# A minibinder against a Micromonosporaceae peroxiredoxin

The target is a thioredoxin-dependent peroxiredoxin from Micromonosporaceae, a member of a family of peroxide-reducing enzymes. The site is a mostly helical surface, with a nonpolar patch bordered by polar side chains and a cluster of aspartates.

Target sequence: MSDPNGLIQPGHAPPDFTLPATPAGDPVGPGQFRGRPVVLAFYPADWSPVCGDQMSLYQSAAPVFAQYDAVVLGVSVDGIWSHRAFAESRGIEFPLLADFEPKGEVARAYGAYQPQGEAARALVVLDPAGVVTWSHLSPPDVNPGADGIFDALDKLAAERKVTTG

Starting binder, 80 residues: QSRREFFRALRRILRALAHNARDRDREFYREVLREFRRFLGSGGDPERLRRLIEEFLRRAGDQAFRQFLRVLLRLLRSQQ

Here is the predicted structure of the unmutated complex.
């Protein structure tokens, strides 16, 4: 059973966390970025071709994420040394978070942990208050792309204009 | 400035896509880069670049590359 509670759904405020993150291993978590949307990209493992292509795609989209003032954080159960090498090999500059010890603790809290011992391929967008506004579970062999993330960020930007404007 | 960031992102993505690519696909990726360089060198018409990206999207079979091309279209819209 991959997740008895399913992937976290819009409207929930997940618990905050920090994990060791590339490049230096400093603790990073979504709570550090309140006031900005946060994209959490859970993925099964460094070095799988689908994961590499997915993370590279998000790196290429960095100028788009910047226009939303959005933060992208990758999360897998791999240790920080694997993350560093993977990020270097793919030119990934956004943080990769090591959900290594306790294994998959953050992935489990988000309903993104698989029984085979890896994170699911899942996307979670947090609004500036840390509330889930969109989430998506992808089949493990399907790169979900960035379109769903952009749609979620568009909605947040439109709501911000109405609310703050 | 955003054109230079765009070109760096393009090169990074195409390098990643070429990792396991066959020779024909590598040549297609090089054509994409050549057209973008030509666009940047000409001082660029965003409408022409959008049409080029849409043409490449019609030609691309690789899922990862198609997703990259959709990101490029988004970048063009975000630049207005």
């Amino acid at each position: 059973m991959s997740d008895p509670n399913g992937l976290i759904q819009p409207g929930h405020a997940p618990p905050d966390f920090t994990l060791p993150a590339t490049p230096a291993g400093d603790p990073v978590g979504p709570g550090q970025f309140r006031g900005r949307p946060v994209v959490l990209a859970f993925y099964p493992a460094d070095w799988s071709p689908v994961c590499g292509d997915q993370m590279s795609l998000y790196q290429s989209a960095a100028p788009v994420f910047a226009q939303y003032d959005a933060v992208v954080l990758g999360v897998s159960v791999d240790g920080i040394w694997s993350h560093r090498a993977f990020a270097e090999s793919r030119g990934i500059e956004f943080p990769l978070l090591a959900d290594f010890e306790p294994k998959g603790e953050v992935a489990r809290a988000y309903g993104a942990y698989q029984p085979q011992g890896e994170a699911a391929r899942a996307l979670v967008v947090l609004d500036p208050a840390g509330v889930v506004t969109w989430s998506h579970l992808s089949p493990p062999d399907v790169n979900p792309g960035a379109d769903g993330i952009f749609d979620a960020l568009d909605k947040l930007a439109a709501e911000r204009k109405v609310t703050t404007g | 400035q955003s054109r230079r960031e765009f070109f760096r992102a393009l090169r990074r993505i195409l390098r990643a896509l070429a990792h396991n690519a066959r020779d024909r696909d590598r040549e297609f990726y090089r054509e994409v880069l050549r057209e973008f360089r030509r666009f940047l060198g000409s001082g660029g018409d965003p409408e022409r670049l959008r049409r080029l990206i849409e043409e490449f999207l019609r030609r691309a079979g690789d899922q990862a590359f198609r997703q990259f091309l959709r990101v490029l279209l988004r970048l063009l819209r975000s630049q207005q």

Nothing here comes from a binding experiment; every structure and every effect is a prediction.

At the outset, the binder works mainly through helix 4. Its V71 and L75 cover the target's L57, A61, P63 and V64, while its R70 and R74 pair with target D147, D151 and D154. From helix 1, I13 rests against target S60. Each step mutates the working design, meaning the best one so far.

## 1. Q to F at position 67

With Q to F at binder position 67, the predicted affinity for the target falls. This helix 4 glutamine lies against target L57 and G145 and hydrogen-bonds to N143, including its backbone. Phenylalanine cannot make those bonds, and its rigid ring may fit poorly beside the loop. That remains an inference, since the variant cannot be placed reliably on the target.

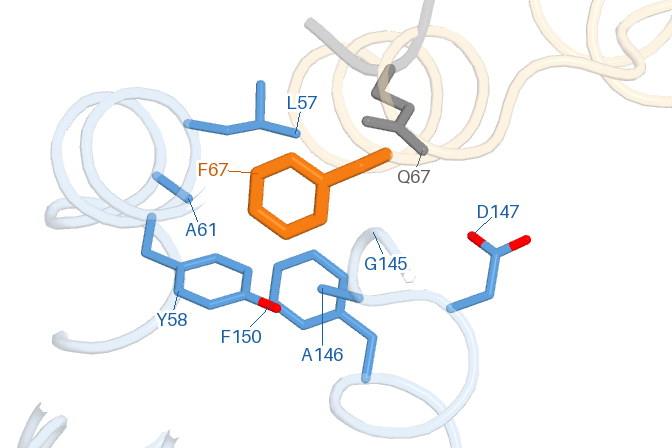
Q to F at binder position 67, with the old side chain gray, the new one orange and target residues, including L57 and G145, blue. Here and below, any dashes link polar atoms that lie close in one sampled model; the discussion ignores those that don't recur across predictions.

## 2. F to L at position 68

F to L at position 68 on the binder takes predicted binding down relative to the working design. The phenylalanine, also on helix 4, only grazes target L57 and S60, yet with leucine there is no dependable model of the complex. Both residues are hydrophobic, so the ring's size or shape may be what matters.

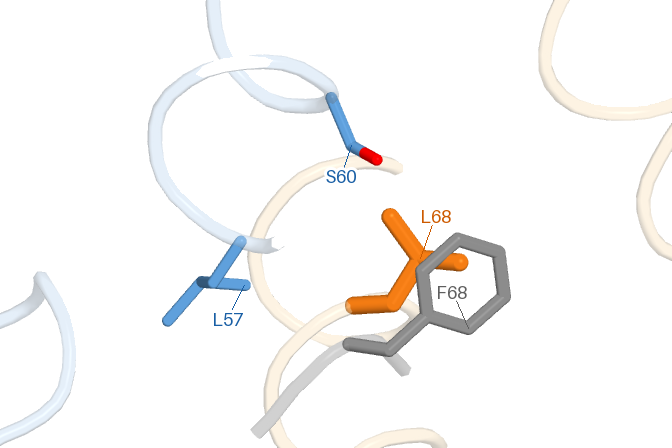
F to L at binder position 68, beside target L57 and S60.

## 3. V to T at position 71

Consider V to T at binder position 71. It is predicted to hurt binding. The valine sits against target L57 and A61, and the threonine variant has no trustworthy placement. Threonine has nearly the same shape but trades a methyl for a hydroxyl, which probably gives up water without finding a partner on this nonpolar patch.

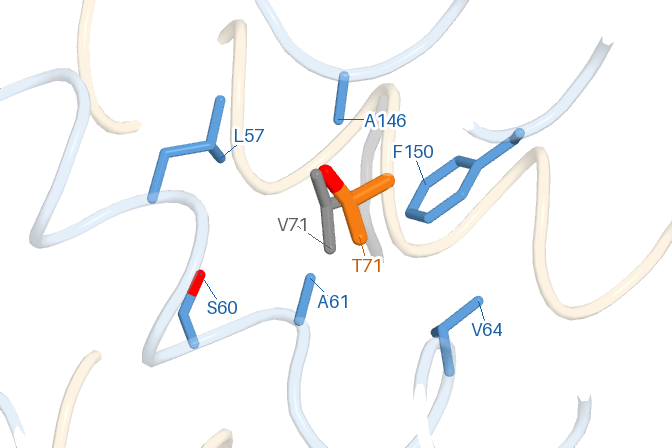
V to T at binder position 71, among target residues including L57, A61 and F150.

## 4. Q to S at position 63

With Q to S at binder position 63, the computed affinity drops. The glutamine just reaches target N143 from helix 4, and how the serine variant binds is uncertain. So faint a contact does not explain the loss. The starting sequence remains the working design.

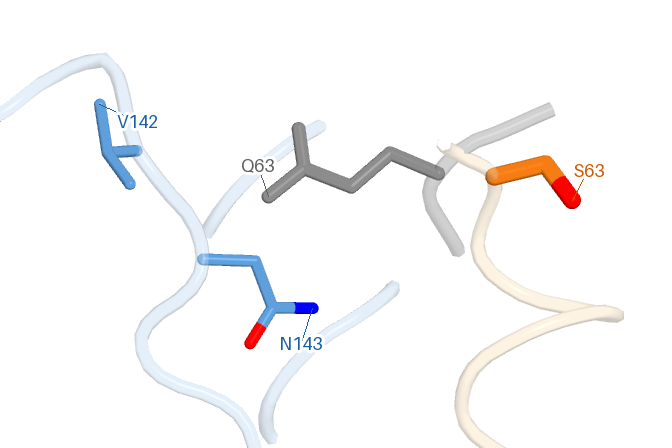
Q to S at binder position 63, near target V142 and N143.

## 5. A to G at position 16

A to G at position 16 on the binder moves predicted binding up, and the mutation is kept. Neither residue makes a lasting contact with the target from this spot on helix 1, so the contacts offer no explanation. Glycine usually costs a helix some stability, and I would not generalize from this gain.

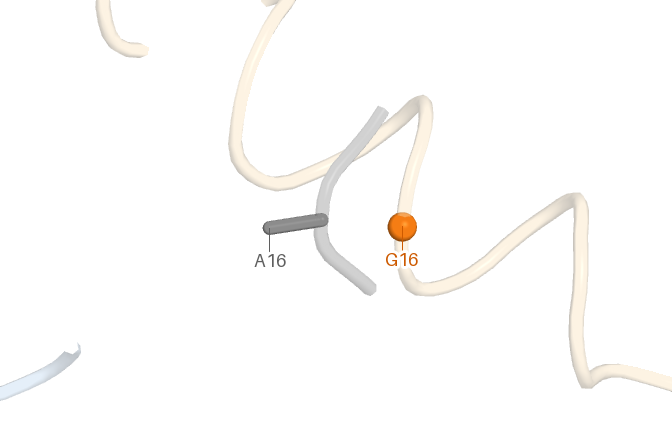
A to G at binder position 16, with the old binder overlaid on the new pose and no target residue near enough to draw.

## 6. R to Y at position 12

Take R to Y at binder position 12. It helps binding in the model and joins the working design. The arginine only brushes target G91, whereas the tyrosine hydrogen-bonds to Q59 and lies across S60, A62 and P63. A flat ring with a polar tip seems well suited to this partly polar surface.

Next door on helix 1, binder I13 gains contact with target P63. The improvement comes even though binder R74 loses its contact with target V64 and its hydrogen bond to target Y68.

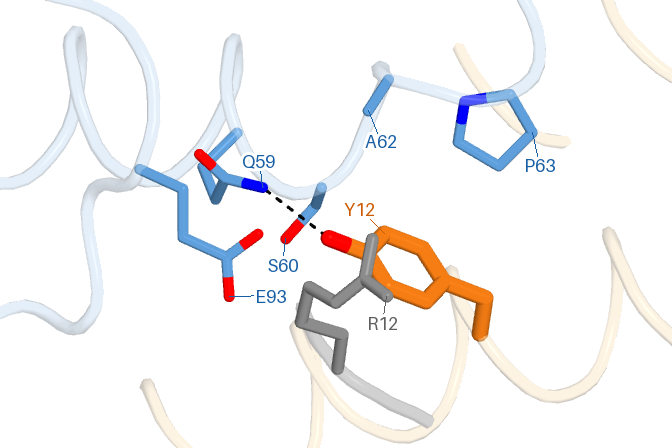
R to Y at binder position 12, with the old binder overlaid on the new pose, near target Q59, S60, A62 and P63.

## 7. Q to N at position 79

With Q to N at binder position 79, the expected affinity falls, so glutamine stays. From the end of helix 4, it makes glancing contact with the target's Q67, which the shorter asparagine does not maintain. Binder Y12 also loses contact with target A62. These small changes give no firm explanation.

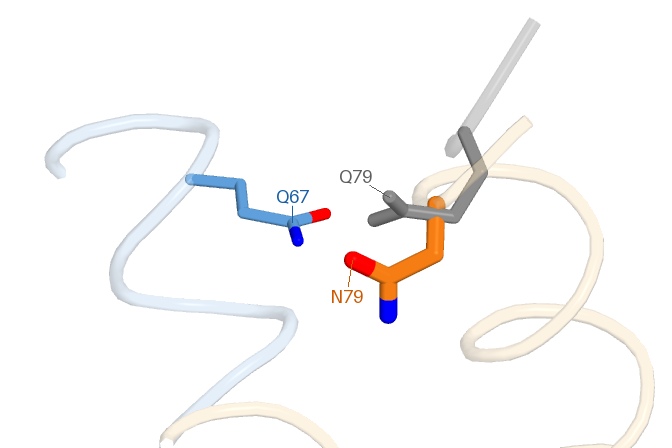
Q to N at binder position 79, beside target Q67.

## 8. H to K at position 19

H to K at position 19 on the binder raises predicted binding above the working design, and lysine is carried forward. The histidine, on helix 1, skims target S89 and R90, while the lysine has no consistent partner. No new contact accounts for the gain.

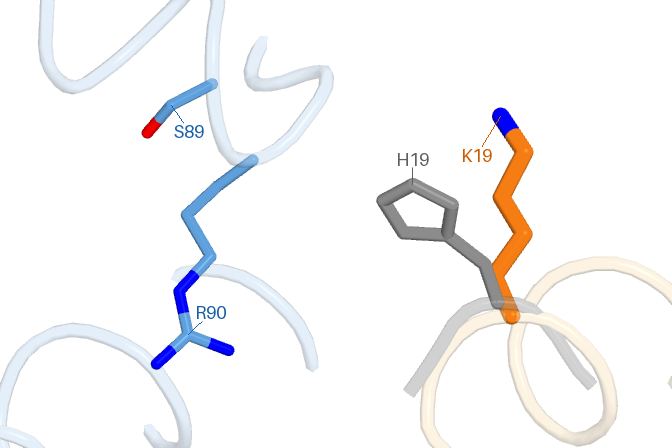
H to K at binder position 19, with target S89 and R90.

## 9. A to M at position 9

Let's look at A to M at binder position 9. It weakens modelled binding and is dropped. Both side chains meet target P63 from helix 1, so the larger one gains no new partner, and binder Y12 loses its contact with target A62. Methionine's length may disturb the tyrosine, one helical turn away.

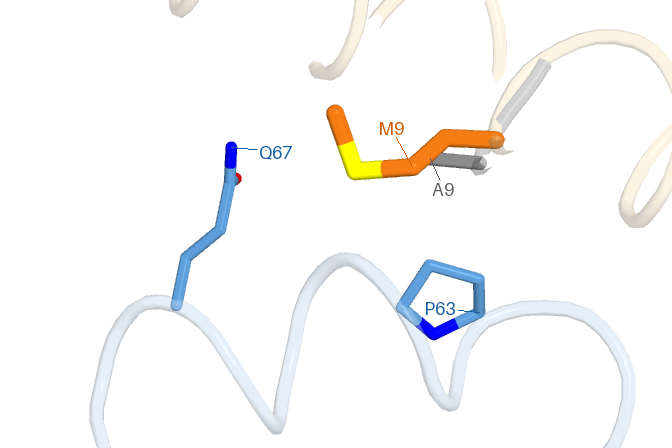
A to M at binder position 9, with target P63 and Q67.

## 10. L to E at position 75

With L to E at binder position 75, the predicted affinity falls sharply, and leucine is retained. In the working design, this helix 4 residue sits against target V64. The glutamate variant yields no convincing bound arrangement. The likely problem is a charge pressed onto a nonpolar surface, perhaps made worse by the site's aspartates.

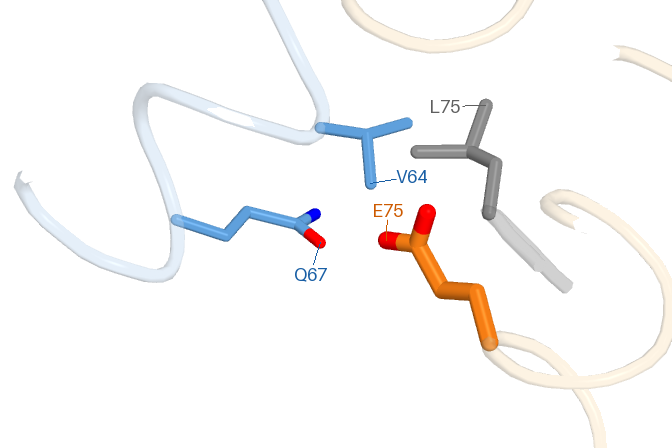
L to E at binder position 75, with the variant overlaid on the earlier design's pose, near target V64 and Q67.

## 11. Y to V at position 12

Y to V at position 12 on the binder brings computed binding down, so tyrosine stays. Valine still touches target P63 but gives up the hydrogen bond to Q59 and the contacts with S60 and A62. Binder I13 also comes away from target P63. Since tyrosine outperforms both arginine and valine, its combination of ring and hydroxyl appears to count for more than length or hydrophobicity alone.

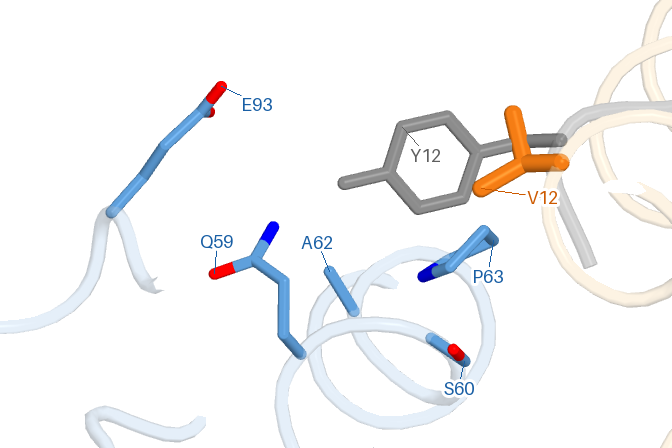
Y to V at binder position 12, facing target Q59, S60, A62 and P63.

## 12. I to M at position 13

Now consider I to M at binder position 13. It is predicted to hurt binding badly and is not kept. Isoleucine rests on target P63, but methionine finds no stable contact, and the binder shifts. Its Y12 loses target Q59, S60 and A62. Binder V71 gains target F150, and binder R74 regains its hydrogen bond to target Y68, but these do not compensate. I read the branched isoleucine as holding helix 1 where the tyrosine can engage.

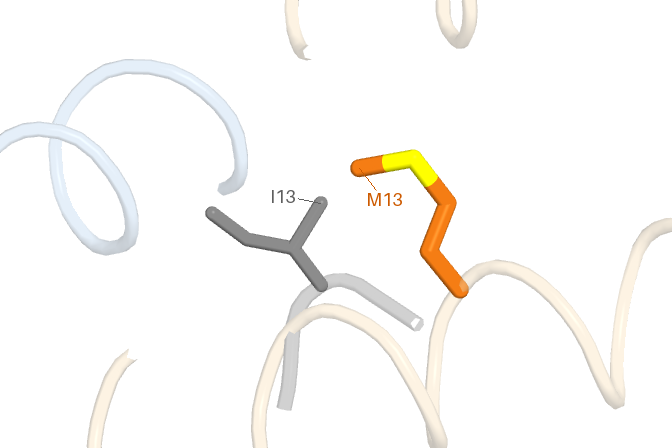
I to M at binder position 13, with the old binder overlaid on the new pose and no target residue within drawing range.

## 13. A to D at position 9 and Q to M at position 67

With A to D at position 9 and Q to M at position 67, the binder's predicted affinity rises, and both mutations are kept. The aspartate touches target P63, as alanine does. Binder Q67 by now lies against target L57 and G145 without its original hydrogen bonds; methionine keeps both contacts and adds packing against N143. Elsewhere, binder R74 recovers target V64, while binder V71 loses target L57.

A flexible methionine may follow this loop better than the phenylalanine of step 1. However, neither mutation is tested alone, so the credit belongs to the pair.

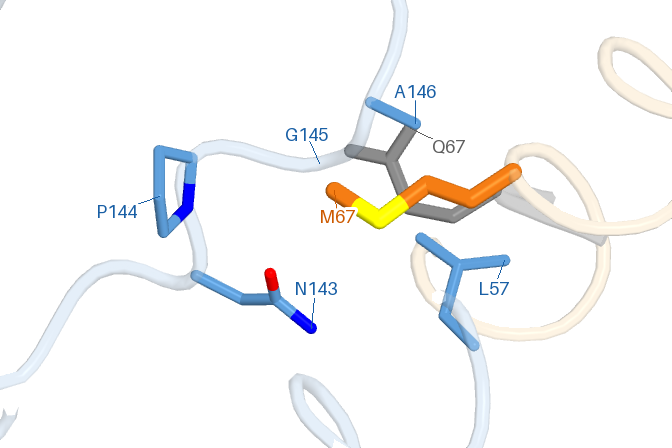
Q to M at binder position 67, beside target L57, N143, P144 and G145.

## 14. S to G at position 78

S to G at position 78 on the binder leaves predicted binding about level with the working design, which keeps its serine. The hydroxyl hydrogen-bonds to the target's Q67, whereas glycine makes only slight contact. This bond near the end of helix 4 seems to be worth little, perhaps because water can replace it.

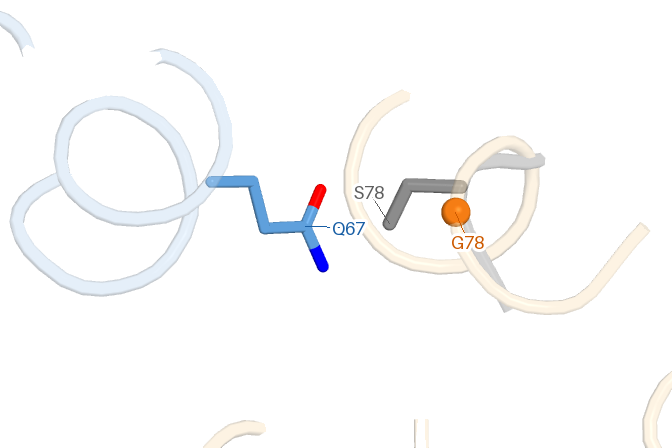
S to G at binder position 78, next to target Q67.

## 15. F to Y at position 68

Let's turn to F to Y at binder position 68. It greatly helps predicted binding and is adopted. The phenylalanine by now sits against target L57 and S60. Tyrosine preserves both contacts and adds a hydrogen bond to the backbone of L57. Binder V71 also gains target F150, while a salt bridge between binder R22 and target D53 is lost.

Together with the leucine of step 2, this suggests that the ring supplies the fit and the hydroxyl secures it to the target's main chain.

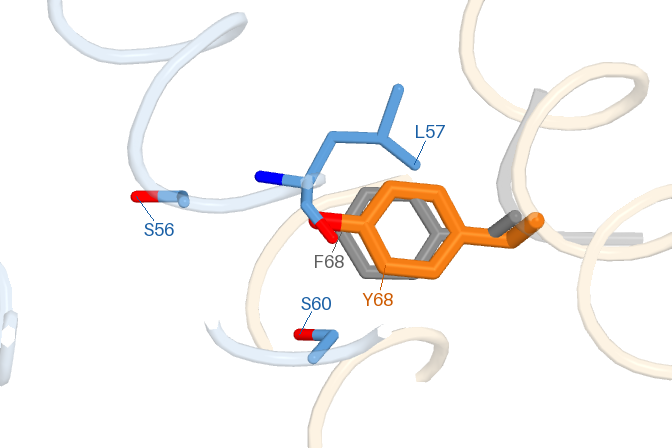
F to Y at binder position 68, with target S56, L57 and S60.

## The final design

The best design comes from step 15 and is predicted to bind far better than the start. It carries A to D at position 9, R to Y at 12, A to G at 16, H to K at 19, Q to M at 67 and F to Y at 68.

Final sequence: QSRREFFRDLRYILRGLAKNARDRDREFYREVLREFRRFLGSGGDPERLRRLIEEFLRRAGDQAFRMYLRVLLRLLRSQQ

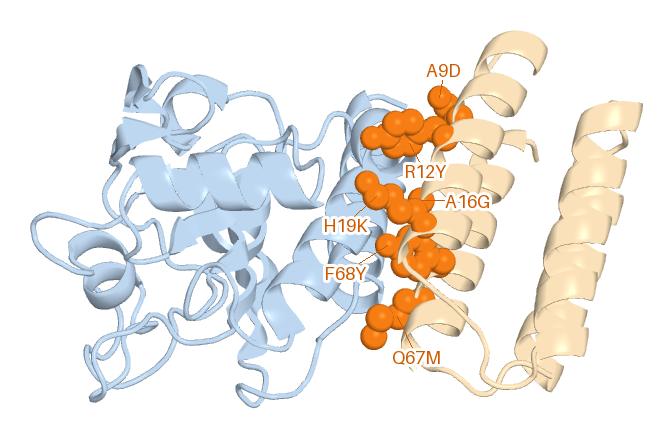
The whole final complex, with the target pale blue, the binder pale orange and side chains that differ from the start as orange spheres.

## What this target wants

The predictions favor two tyrosines on the binder, each combining ring contact with a hydrogen bond. Y12 covers target S60 and P63 and bonds to Q59, while binder Y68 covers target L57 and S60 and bonds to the L57 backbone. Around them, the models prefer branched nonpolar residues: I13 against target P63, V71 against target A61 and F150, and leucine at binder position 75.

Binder M67 along the target's N143 and G145 is favored together with binder D9, though their separate contributions are unknown. The binder's R70, R74 and R77 form salt bridges with the target's cluster of D147, D151 and D154. That suggests keeping positive charge there, although no step tests it. Binder G16 and K19 are favored for reasons the contacts do not reveal.

The predictions argue most strongly against glutamate at binder position 75 and methionine at 13. They also disfavor a polar threonine at 71, losing the ring at 12 or 68, phenylalanine at 67, methionine at 9, and shortening the glutamines at 63 and 79.